A lone phenylalanine stands among charged and polar side chains at the site studied here, on an XRE family transcriptional regulator from Chloroflexota, or possibly one domain of it. The binder is an antibody Fv. All structures and binding effects described here are computed; none is measured.

Target sequence: MRARLTERETNDLVFELEERKYGRRFTSMELAQKANVSLDDVNRVENQIPIEDAQVVGRIARALGVRPELLRKIAGCEEMSNDELNQLHACLRQPEGEAAPECAQIGLG

Starting design: VH: EVQLQQSGAELVRPGALVKLSCKASGFDITDYEIHWVKQRPEQGLELIGWINTGLGTIIYDPKFQDKASITADTSSNTAYLQLSSLTSEDTAVYYCARNDGNTMGYWGQGTTLTVSS VL: DIKMTQSPSSMSASLGESVTITCKASRDVGYKVSWYQQKPWKSPKTLIYYTDKLADGVPSRFSGSGSGQDYSLTISSLESDDTATYYCLQYKYELPTFGSGTKLELK

The two are predicted to dock like this:
Amino acid sequence: MRARLTERETNDLVFELEERKYGRRFTSMELAQKANVSLDDVNRVENQIPIEDAQVVGRIARALGVRPELLRKIAGCEEMSNDELNQLHACLRQPEGEAAPECAQIGLG
Amino acid sequence: EVQLQQSGAELVRPGALVKLSCKASGFDITDYEIHWVKQRPEQGLELIGWINTGLGTIIYDPKFQDKASITADTSSNTAYLQLSSLTSEDTAVYYCARNDGNTMGYWGQGTTLTVSS
Amino acid sequence: DIKMTQSPSSMSASLGESVTITCKASRDVGYKVSWYQQKPWKSPKTLIYYTDKLADGVPSRFSGSGSGQDYSLTISSLESDDTATYYCLQYKYELPTFGSGTKLELK
């Protein structure tokens, strides 16, 4: 697929990233605290609204264990190919910090 | 294992103040939102508000903002709901619940509060 | 404030039938809707979260659907144990809000 993710796919991936890194899903407020950003900033990711402040994008990406470039694709602000999506799902089964080299290349920590 | 143990039933007079407790075990209350829910006899669930001590955040439904005070004691791993200026409209079962990010997955057993003259 | 308009307020149904309960939000809640079952004198129990995901231990005859402002819970192959009151909850915004509830009785 060479299209942007749906809102549902974005939110599913955010939950998977939270489970991978923290062992559980968060409320939007909990993610905002972990990232040291506002609730509105997290809601922008969830609603697929671009965030102009690169520091905010970087903080959310770090909290989710991804590079900012991958976060933009997860948020549906840039296209994600079927190959990228399949690779991301395969990589999400690996613990953070010990990802195989191909997982780091797509932006997963 | 995760549990929320609430304090026992209360029978109080109008105008009084009561403080209900919700003791958590199996997890640290600083890591989760603890929600308080009111249910009047034969009526629905109403969210009063919630606290996340790790965030330093307390949120109230506006209709309870002058009625309820939500606090927590992290050293005893206990959340509290204080209700003031009690009237018969405050007669209800009060629940505490832990929000697991998508759902209130763990609930206390409820505390029955009866306000009777 | 986000209002959740739940309908019907009560219903009766026979064993083996299917029923659908609806919730309409006053604003888009972005799939962040959960459903709870409450039996008399018991604490509520989660059935469904994030529109259509079953909570652990919940049988697949419970299903959810919806998007935007419109959400539903469907209970198929009704059993006597399904007699309960059902509530939707939106949790998109900082203050979650419950629907008014649907009391389901089996004939």
């Amino acid at each position: 697929m060479r299209a942007r993710l749906t809102e549902r796919e974005t939110n599913d991936l955010v939950f998977e990233l939270e489970e991978r890194k923290y062992g559980r899903r968060f409320t939007s407020m909990e993610l905002a605290q972990k990232a040291n950003v506002s609730l509105d900033d997290v809601n922008r990711v969830e609603n697929q609204i671009p965030i102009e402040d690169a520091q905010v994008v970087g903080r959310i990406a770090r909290a989710l264990g991804v590079r900012p470039e991958l976060l933009r694709k997860i948020a549906g602000c840039e296209e994600m190919s079927n190959d990228e999506l399949n690779q991301l799902h395969a990589c999400l089964r690996q613990p953070e910090g010990e990802a195989a080299p191909e997982c780091a290349q797509i932006g997963l920590g | 294992e995760v549990q929320l143990q609430q304090s026992g039933a209360e029978l109080v007079r109008p105008g009084a103040l009561v403080k209900l407790s919700c003791k958590a075990s199996g997890f640290d209350i600083t890591d989760y939102e603890i929600h308080w829910v009111k249910q009047r006899p034969e009526q629905g669930l109403e969210l009063i508000g919630w606290i996340n001590t790790g965030l330093g955040t307390i949120i109230y439904d506006p209709k309870f903002q002058d009625k309820a005070s939500i606090t927590a004691d992290t050293s005893s791993n206990t959340a509290y709901l204080q209700l003031s200026s009690l009237t018969s409209e405050d007669t209800a079962v009060y629940y505490c619940a832990r929000n697991d990010g998508n759902t209130m997955g763990y609930w206390g057993q409820g505390t029955t509060l009866t306000v009777s003259s | 404030d986000i209002k959740m308009t739940q309908s019907p307020s009560s219903m009766s149904a026979s064993l083996g039938e299917s029923v659908t309960i609806t919730c309409k939000a006053s604003r888009d809640v972005g799939y962040k809707v959960s459903w709870y079952q409450q039996k008399p004198w018991k604490s509520p129990k989660t059935l469904i979260y994030y529109t259509d995901k079953l909570a652990d231990g919940v049988p697949s005859r419970f299903s959810g659907s919806g998007s935007g402002q419109d959400y539903s819970l469907t209970i198929s192959s009704l059993e006597s144990d399904d007699t309960a009151t059902y509530y939707c909850l939106q949790y998109k915004y900082e203050l979650p809000t419950f629907g008014s509830g649907t009391k389901l009785e089996l004939k």

Numbering runs sequentially along each chain. Binder residues are marked heavy-chain or light-chain, and all others belong to the target. The phenylalanine is F15, and the site spans helices and a loop from R24 to T27. Each trial makes one swap in the running best, initially the starting design, and a swap is kept only where stated.

Problem 1. Heavy-chain G101→F changes a CDR-H3 glycine that grazes R25, F26 and T27. Is the variant predicted to bind the target more strongly?

Solution. No, it is predicted to bind far more weakly. No reliable placement on the target emerges. The glycine lies against the target's loop, where a ring probably has no room.

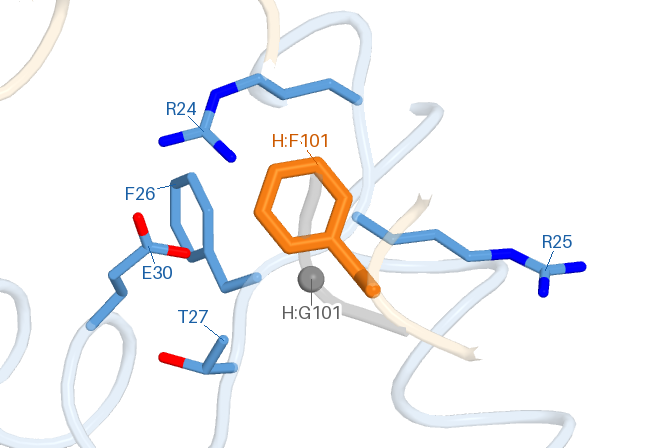
Heavy-chain G101→F near R25, F26 and T27, with the old side chain gray, the new one orange and target residues blue. These views use one predicted model apiece and draw its polar contacts as dashes; some don't hold up in repeat predictions, and the text doesn't count them.

Problem 2. Light-chain D52→T replaces a CDR-L2 aspartate that forms a salt bridge with R8. Would you expect it to leave the target bound more firmly than the running best does?

Solution. No, much less firmly in the prediction, and the binding arrangement becomes uncertain. Threonine can hydrogen-bond but has no charge to offer arginine, so the missing salt bridge is the likely cause.

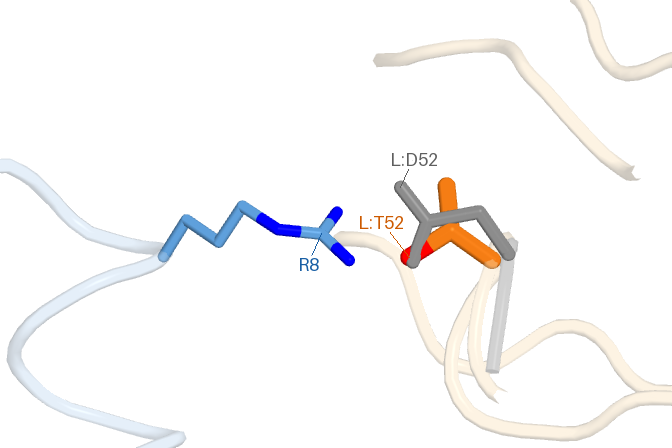
Light-chain D52→T beside R8, with the variant laid onto the earlier design's pose.

Problem 3. Heavy-chain D31→W alters a CDR-H1 residue that has a backbone hydrogen bond with R24. Rank it against the running best: which is predicted to bind more strongly?

Solution. The running best is predicted to be stronger. The variant's position on the target is unresolved. A backbone bond need not depend on the side chain, but a bulky indole may disturb the loop that presents it.

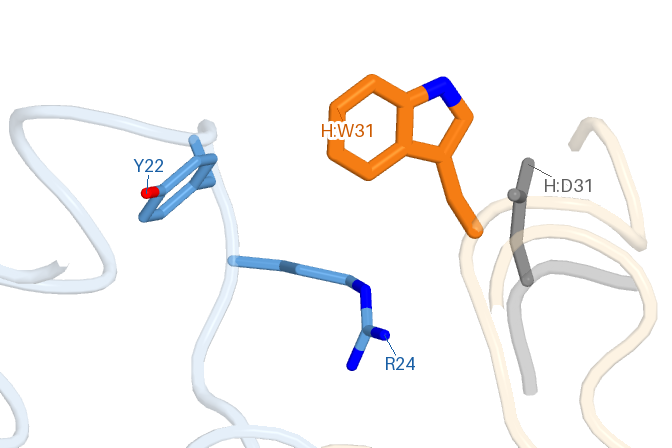
Heavy-chain D31→W with Y22 and R24.

Problem 4. Heavy-chain Y32→N replaces a CDR-H1 tyrosine resting against R24. Is the variant predicted to bind more strongly?

Solution. No, predicted binding is much weaker, and the modelled complex is too uncertain to read. An aromatic ring gives arginine a broad face to lie on, which a short amide probably cannot supply.

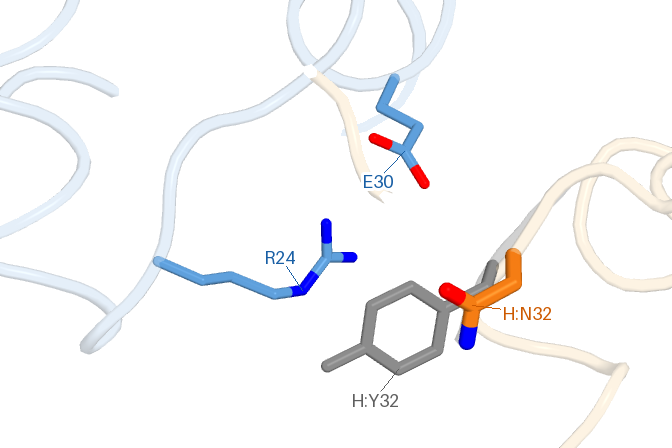
Heavy-chain Y32→N with R24 and E30.

Problem 5. Heavy-chain N102→I changes a CDR-H3 asparagine that lies against F15. Would you expect the target to be held more firmly?

Solution. No, the prediction has it held less firmly. Isoleucine keeps the contact with F15 and also touches R25. A hydrocarbon might suit the phenylalanine, but it is probably a poor neighbour for the charged arginine.

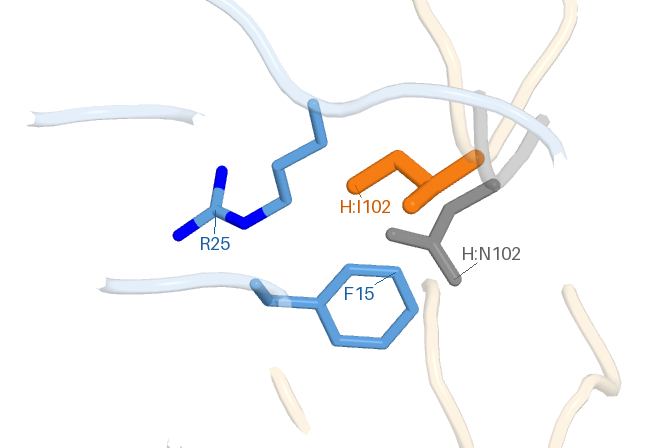
Heavy-chain N102→I with F15 and R25.

Problem 6. Heavy-chain G101→S puts a small polar side chain on the glycine that brushes R25, F26 and T27. Which ranks higher in predicted binding, this variant or the running best?

Solution. The running best, by a wide predicted margin. The variant finds no dependable fit. Since even serine is costly, either space is very tight or CDR-H3 needs a backbone shape that glycine adopts most easily.

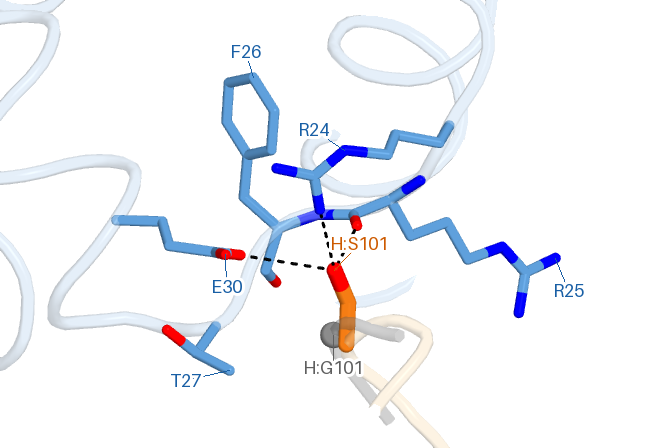
Heavy-chain G101→S beside the loop from R24 to T27.

Problem 7. Heavy-chain G101→K places a long, flexible cation at the same light contact with R25, F26 and T27. Is the variant predicted to bind more strongly?

Solution. No, it is predicted to bind far more weakly, again without a trustworthy placement. Repulsion from R25 could contribute, but aromatic, polar and charged replacements all suffer, which suggests that having any side chain is the trouble.

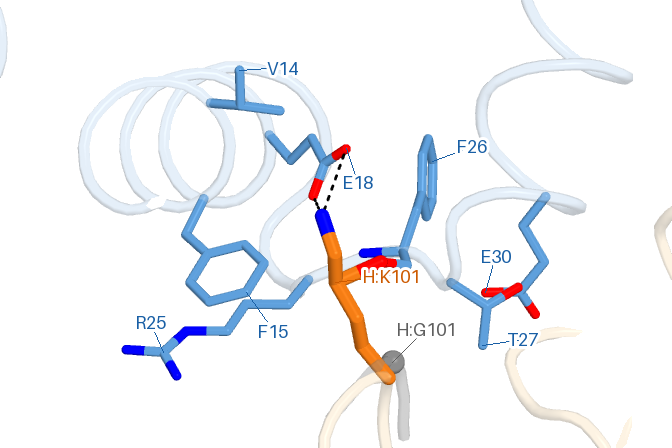
Heavy-chain G101→K with F15, E18, R25, F26 and T27.

Problem 8. Light-chain K32→Y replaces a CDR-L1 lysine that hydrogen-bonds to S28 and forms a salt bridge with E46. Should we expect a firmer hold on the target?

Solution. No, the computed hold is less firm, and how the variant sits is unclear. Tyrosine can donate a hydrogen bond, but it probably cannot replace a flexible, positively charged group serving both the serine and the glutamate.

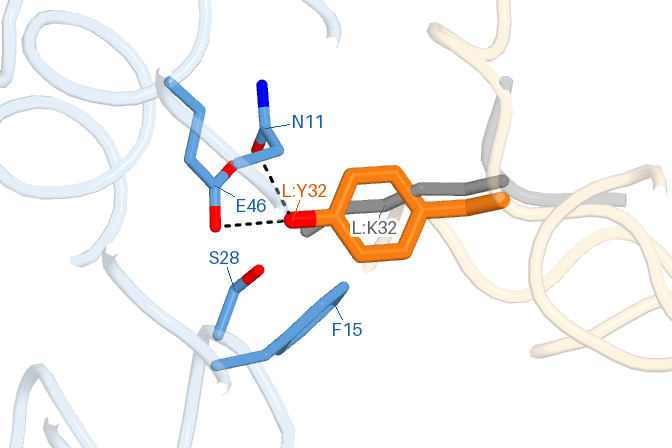
Light-chain K32→Y with F15, S28 and E46.

Problem 9. Heavy-chain N102→T returns to the asparagine next to F15. Rank it against the running best: which is predicted to bind more strongly?

Solution. Neither; their predicted binding is about equal, so the running best stays. Threonine touches F15 and R25, just as isoleucine does. The contacts do not distinguish them, but threonine's smaller size and hydroxyl may be easier to accommodate beside arginine.

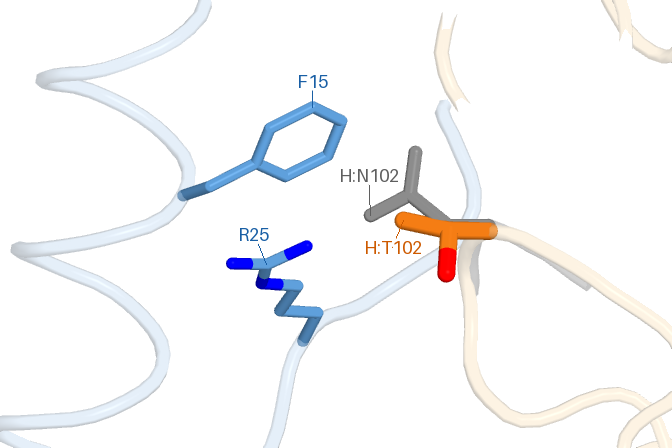
Heavy-chain N102→T with F15 and R25.

Problem 10. Light-chain T51→K changes a CDR-L2 threonine at the edge of contact with R8. Is the variant predicted to bind more strongly?

Solution. No, predicted binding drops sharply, and no credible complex emerges. Lysine brings length and positive charge close to R8, so it may repel the arginine or crowd its pairing with light-chain D52.

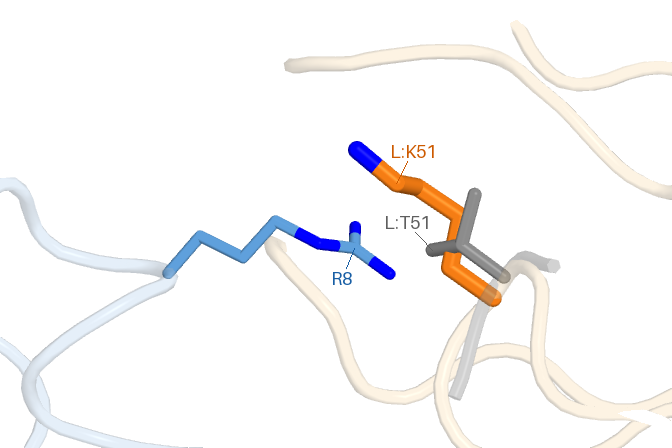
Light-chain T51→K near R8, with the variant laid onto the earlier design's pose.

Problem 11. Light-chain Y50→Q replaces a CDR-L2 tyrosine that lies against R8, N11 and F15 and has a backbone hydrogen bond with R8. Would you expect the target to be bound more firmly?

Solution. No, far less firmly by prediction, with the binder's position left in doubt. Glutamine can still form hydrogen bonds, but it probably lacks the broad, rigid surface needed to cover this stretch of helix.

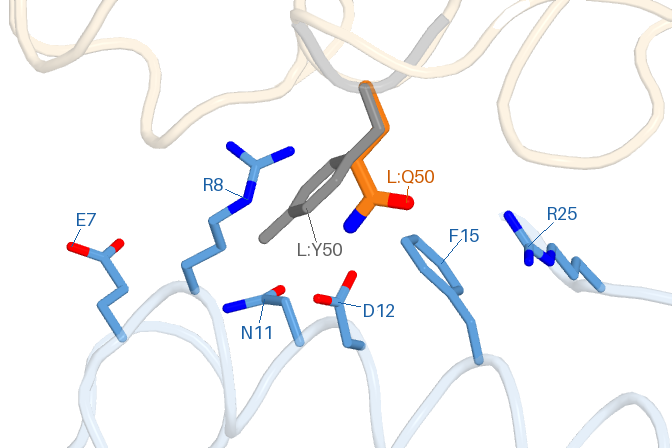
Light-chain Y50→Q near R8, N11, D12 and F15, with the variant laid onto the earlier design's pose.

Problem 12. Heavy-chain D31→Q revisits the aspartate with the backbone hydrogen bond to R24. Which is predicted to bind more strongly, the variant or the running best?

Solution. The variant is predicted to be stronger and becomes the running best. The backbone bond remains and nothing new is touched, so the contacts do not explain the gain. Evidently the charge is dispensable, and a flexible polar side chain may suit this loop better than tryptophan does.

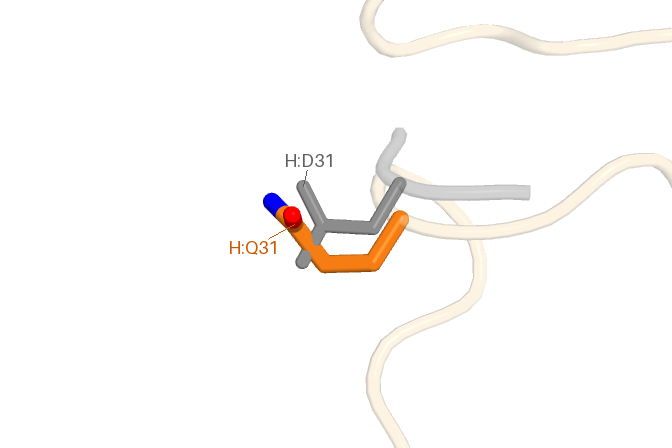
Heavy-chain D31→Q, with no target residue close enough to be drawn.

Problem 13. With heavy-chain Q31 in place, heavy-chain N102→D gives the residue against F15 a negative charge. Is the variant predicted to bind more strongly?

Solution. Yes, it is predicted to bind more strongly and is the new running best. The aspartate forms a salt bridge with R25, and elsewhere heavy-chain L55 gains a backbone hydrogen bond with Q33. Aspartate is nearly the same shape as asparagine, so charge is the likely benefit. Isoleucine and threonine reach R25 too, but cannot pair with its charge.

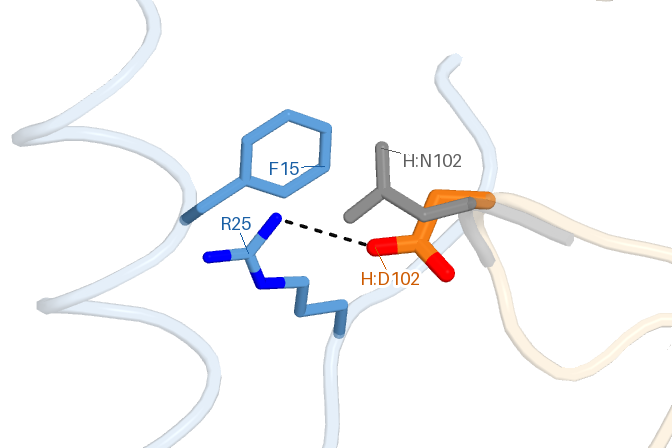
Heavy-chain N102→D with F15 and R25.

Problem 14. Light-chain Y31→V changes a CDR-L1 tyrosine that rests on E7 and R8. Would you expect a firmer hold than the running best has?

Solution. No, the predicted hold is much less firm. Valine only skims R8 and no longer rests on E7, although light-chain Y50 gains a hydrogen bond to the backbone of R8. Valine is probably too short to cover the surface that the ring does.

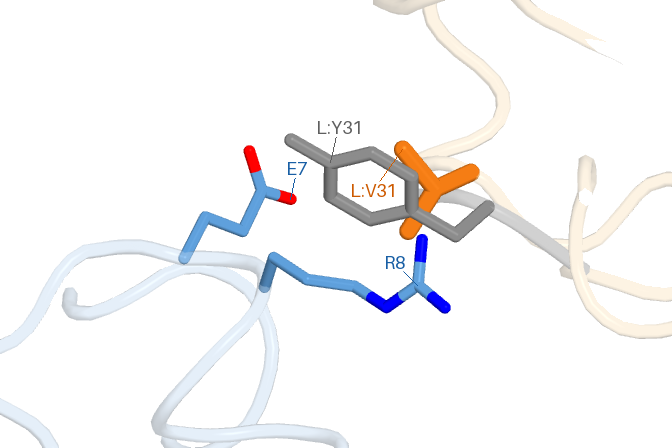
Light-chain Y31→V with E7 and R8.

Problem 15. Light-chain G30→E replaces a CDR-L1 glycine in slight contact with E7 and N11. Rank it against the running best: which is predicted to bind more strongly?

Solution. The running best is predicted to be far stronger. The glutamate touches and hydrogen-bonds to N47, but it also sits near the negatively charged E7. Heavy-chain L55 loses its backbone bond with Q33, and light-chain D28 is no longer close to E7. Repulsion, or the loss of glycine's flexibility, probably outweighs the new bond.

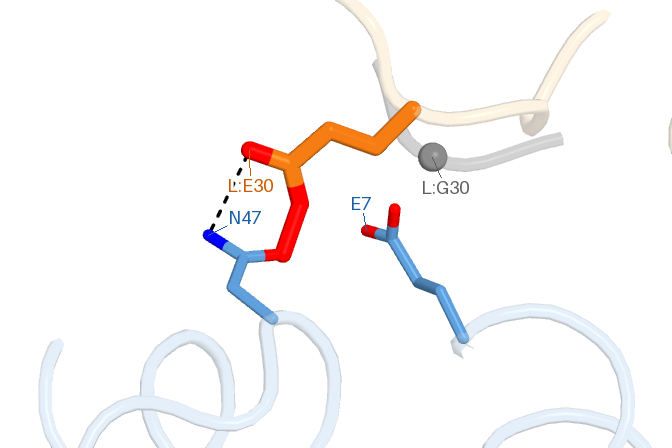
Light-chain G30→E with E7 and N47.

Problem 16. Light-chain Y31→F removes the hydroxyl from the ring lying on E7 and R8. Is the variant predicted to bind more strongly?

Solution. Yes, predicted binding is stronger, and this becomes the running best. Phenylalanine keeps both contacts. Taken with the valine result, this suggests that the ring is what matters. The contacts do not show why removing the hydroxyl helps, though it may have been shielded from water without a good partner.

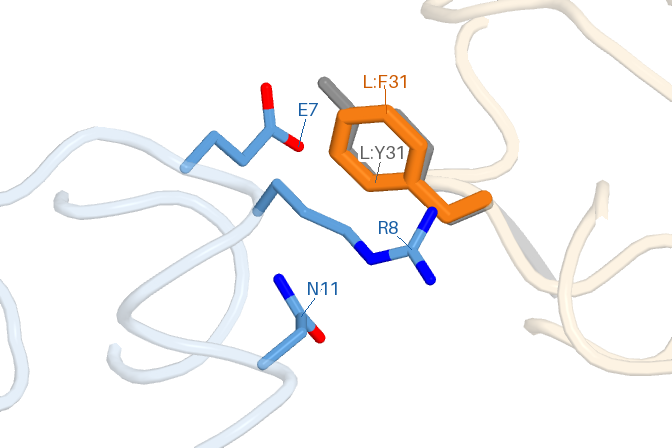
Light-chain Y31→F with E7, R8 and N11.

Problem 17. Light-chain F31→E exchanges that ring on E7 and R8 for an acid. Should we expect the target to be bound more firmly?

Solution. No, it is predicted to be bound far less firmly, with no well-defined arrangement. Glutamate could in principle pair with R8, but it gives up the flat surface and may be repelled by E7.

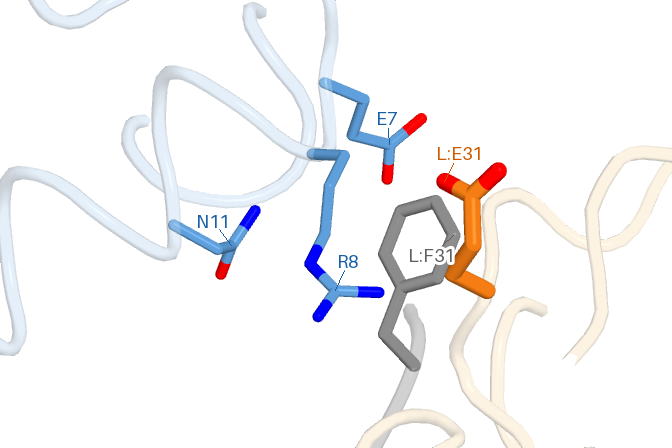
Light-chain F31→E with E7, R8 and N11.

Problem 18. Light-chain D52→W puts a large ring in place of the aspartate paired with R8. Which is predicted to bind more strongly, the variant or the running best?

Solution. The running best, by a large predicted margin. Tryptophan lies against R8 but forms no salt bridge. Heavy-chain D102 loses its bridge to R25, light-chain F31 leaves R8, and light-chain D28 moves away from E7. Meanwhile heavy-chain N99 meets T27, light-chain K53 pairs with D12, and light-chain K92 gains a backbone hydrogen bond with N43. The interface seems to shift unprofitably, and the threonine result also points to a need for negative charge here.

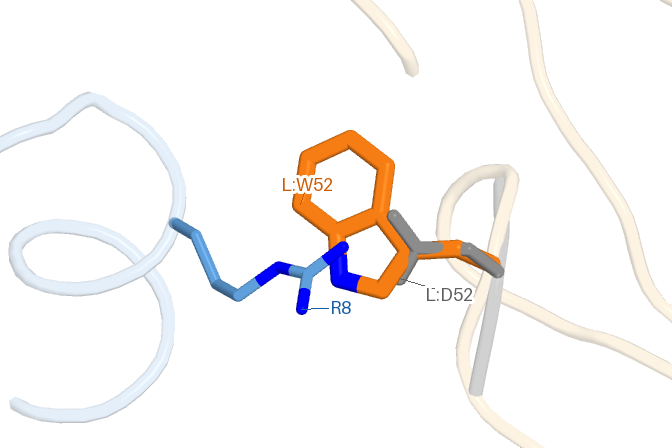
Light-chain D52→W beside R8, with the old binder laid onto the new pose.

The overall best design carries heavy-chain D31→Q, heavy-chain N102→D and light-chain Y31→F. It is predicted to bind far more strongly than the starting design, and its interface is modelled with confidence.

Final design: VH: EVQLQQSGAELVRPGALVKLSCKASGFDITQYEIHWVKQRPEQGLELIGWINTGLGTIIYDPKFQDKASITADTSSNTAYLQLSSLTSEDTAVYYCARNDGDTMGYWGQGTTLTVSS VL: DIKMTQSPSSMSASLGESVTITCKASRDVGFKVSWYQQKPWKSPKTLIYYTDKLADGVPSRFSGSGSGQDYSLTISSLESDDTATYYCLQYKYELPTFGSGTKLELK

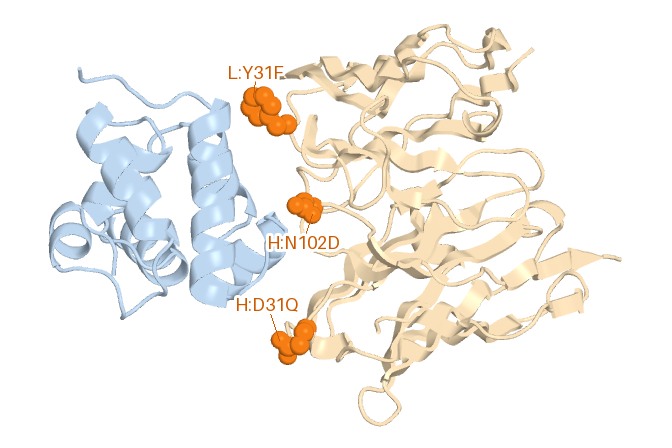
The whole final complex, with the target pale blue, the binder pale orange and side chains that differ from the start as orange spheres.

The predictions favor a binder that meets the target's arginines with acids and aromatic rings. Around R8, that means aspartate at light-chain 52, phenylalanine at light-chain 31, and tyrosine at light-chain 50, which extends along the helix to F15. On the target's loop, it means aspartate at heavy-chain 102 for R25 and tyrosine at heavy-chain 32 for R24, with glutamine preferred at heavy-chain 31. Lysine is favored at light-chain 32, where it reaches S28 and E46.

Heavy-chain E33 at T27, heavy-chain W50 at M29, heavy-chain L55 and T57 at Q33, and light-chain K92 at E46 and N47 also contribute modelled contacts, but their side-chain preferences are untested.

The predictions favor keeping glycine at heavy-chain 101 and light-chain 30, and threonine at light-chain 51, although all of them touch the target only lightly. They argue against adding acids near E7 or a lysine near R8, shrinking the contacting rings, placing tryptophan at heavy-chain 31 or isoleucine at heavy-chain 102, and trading a salt bridge for a larger side chain.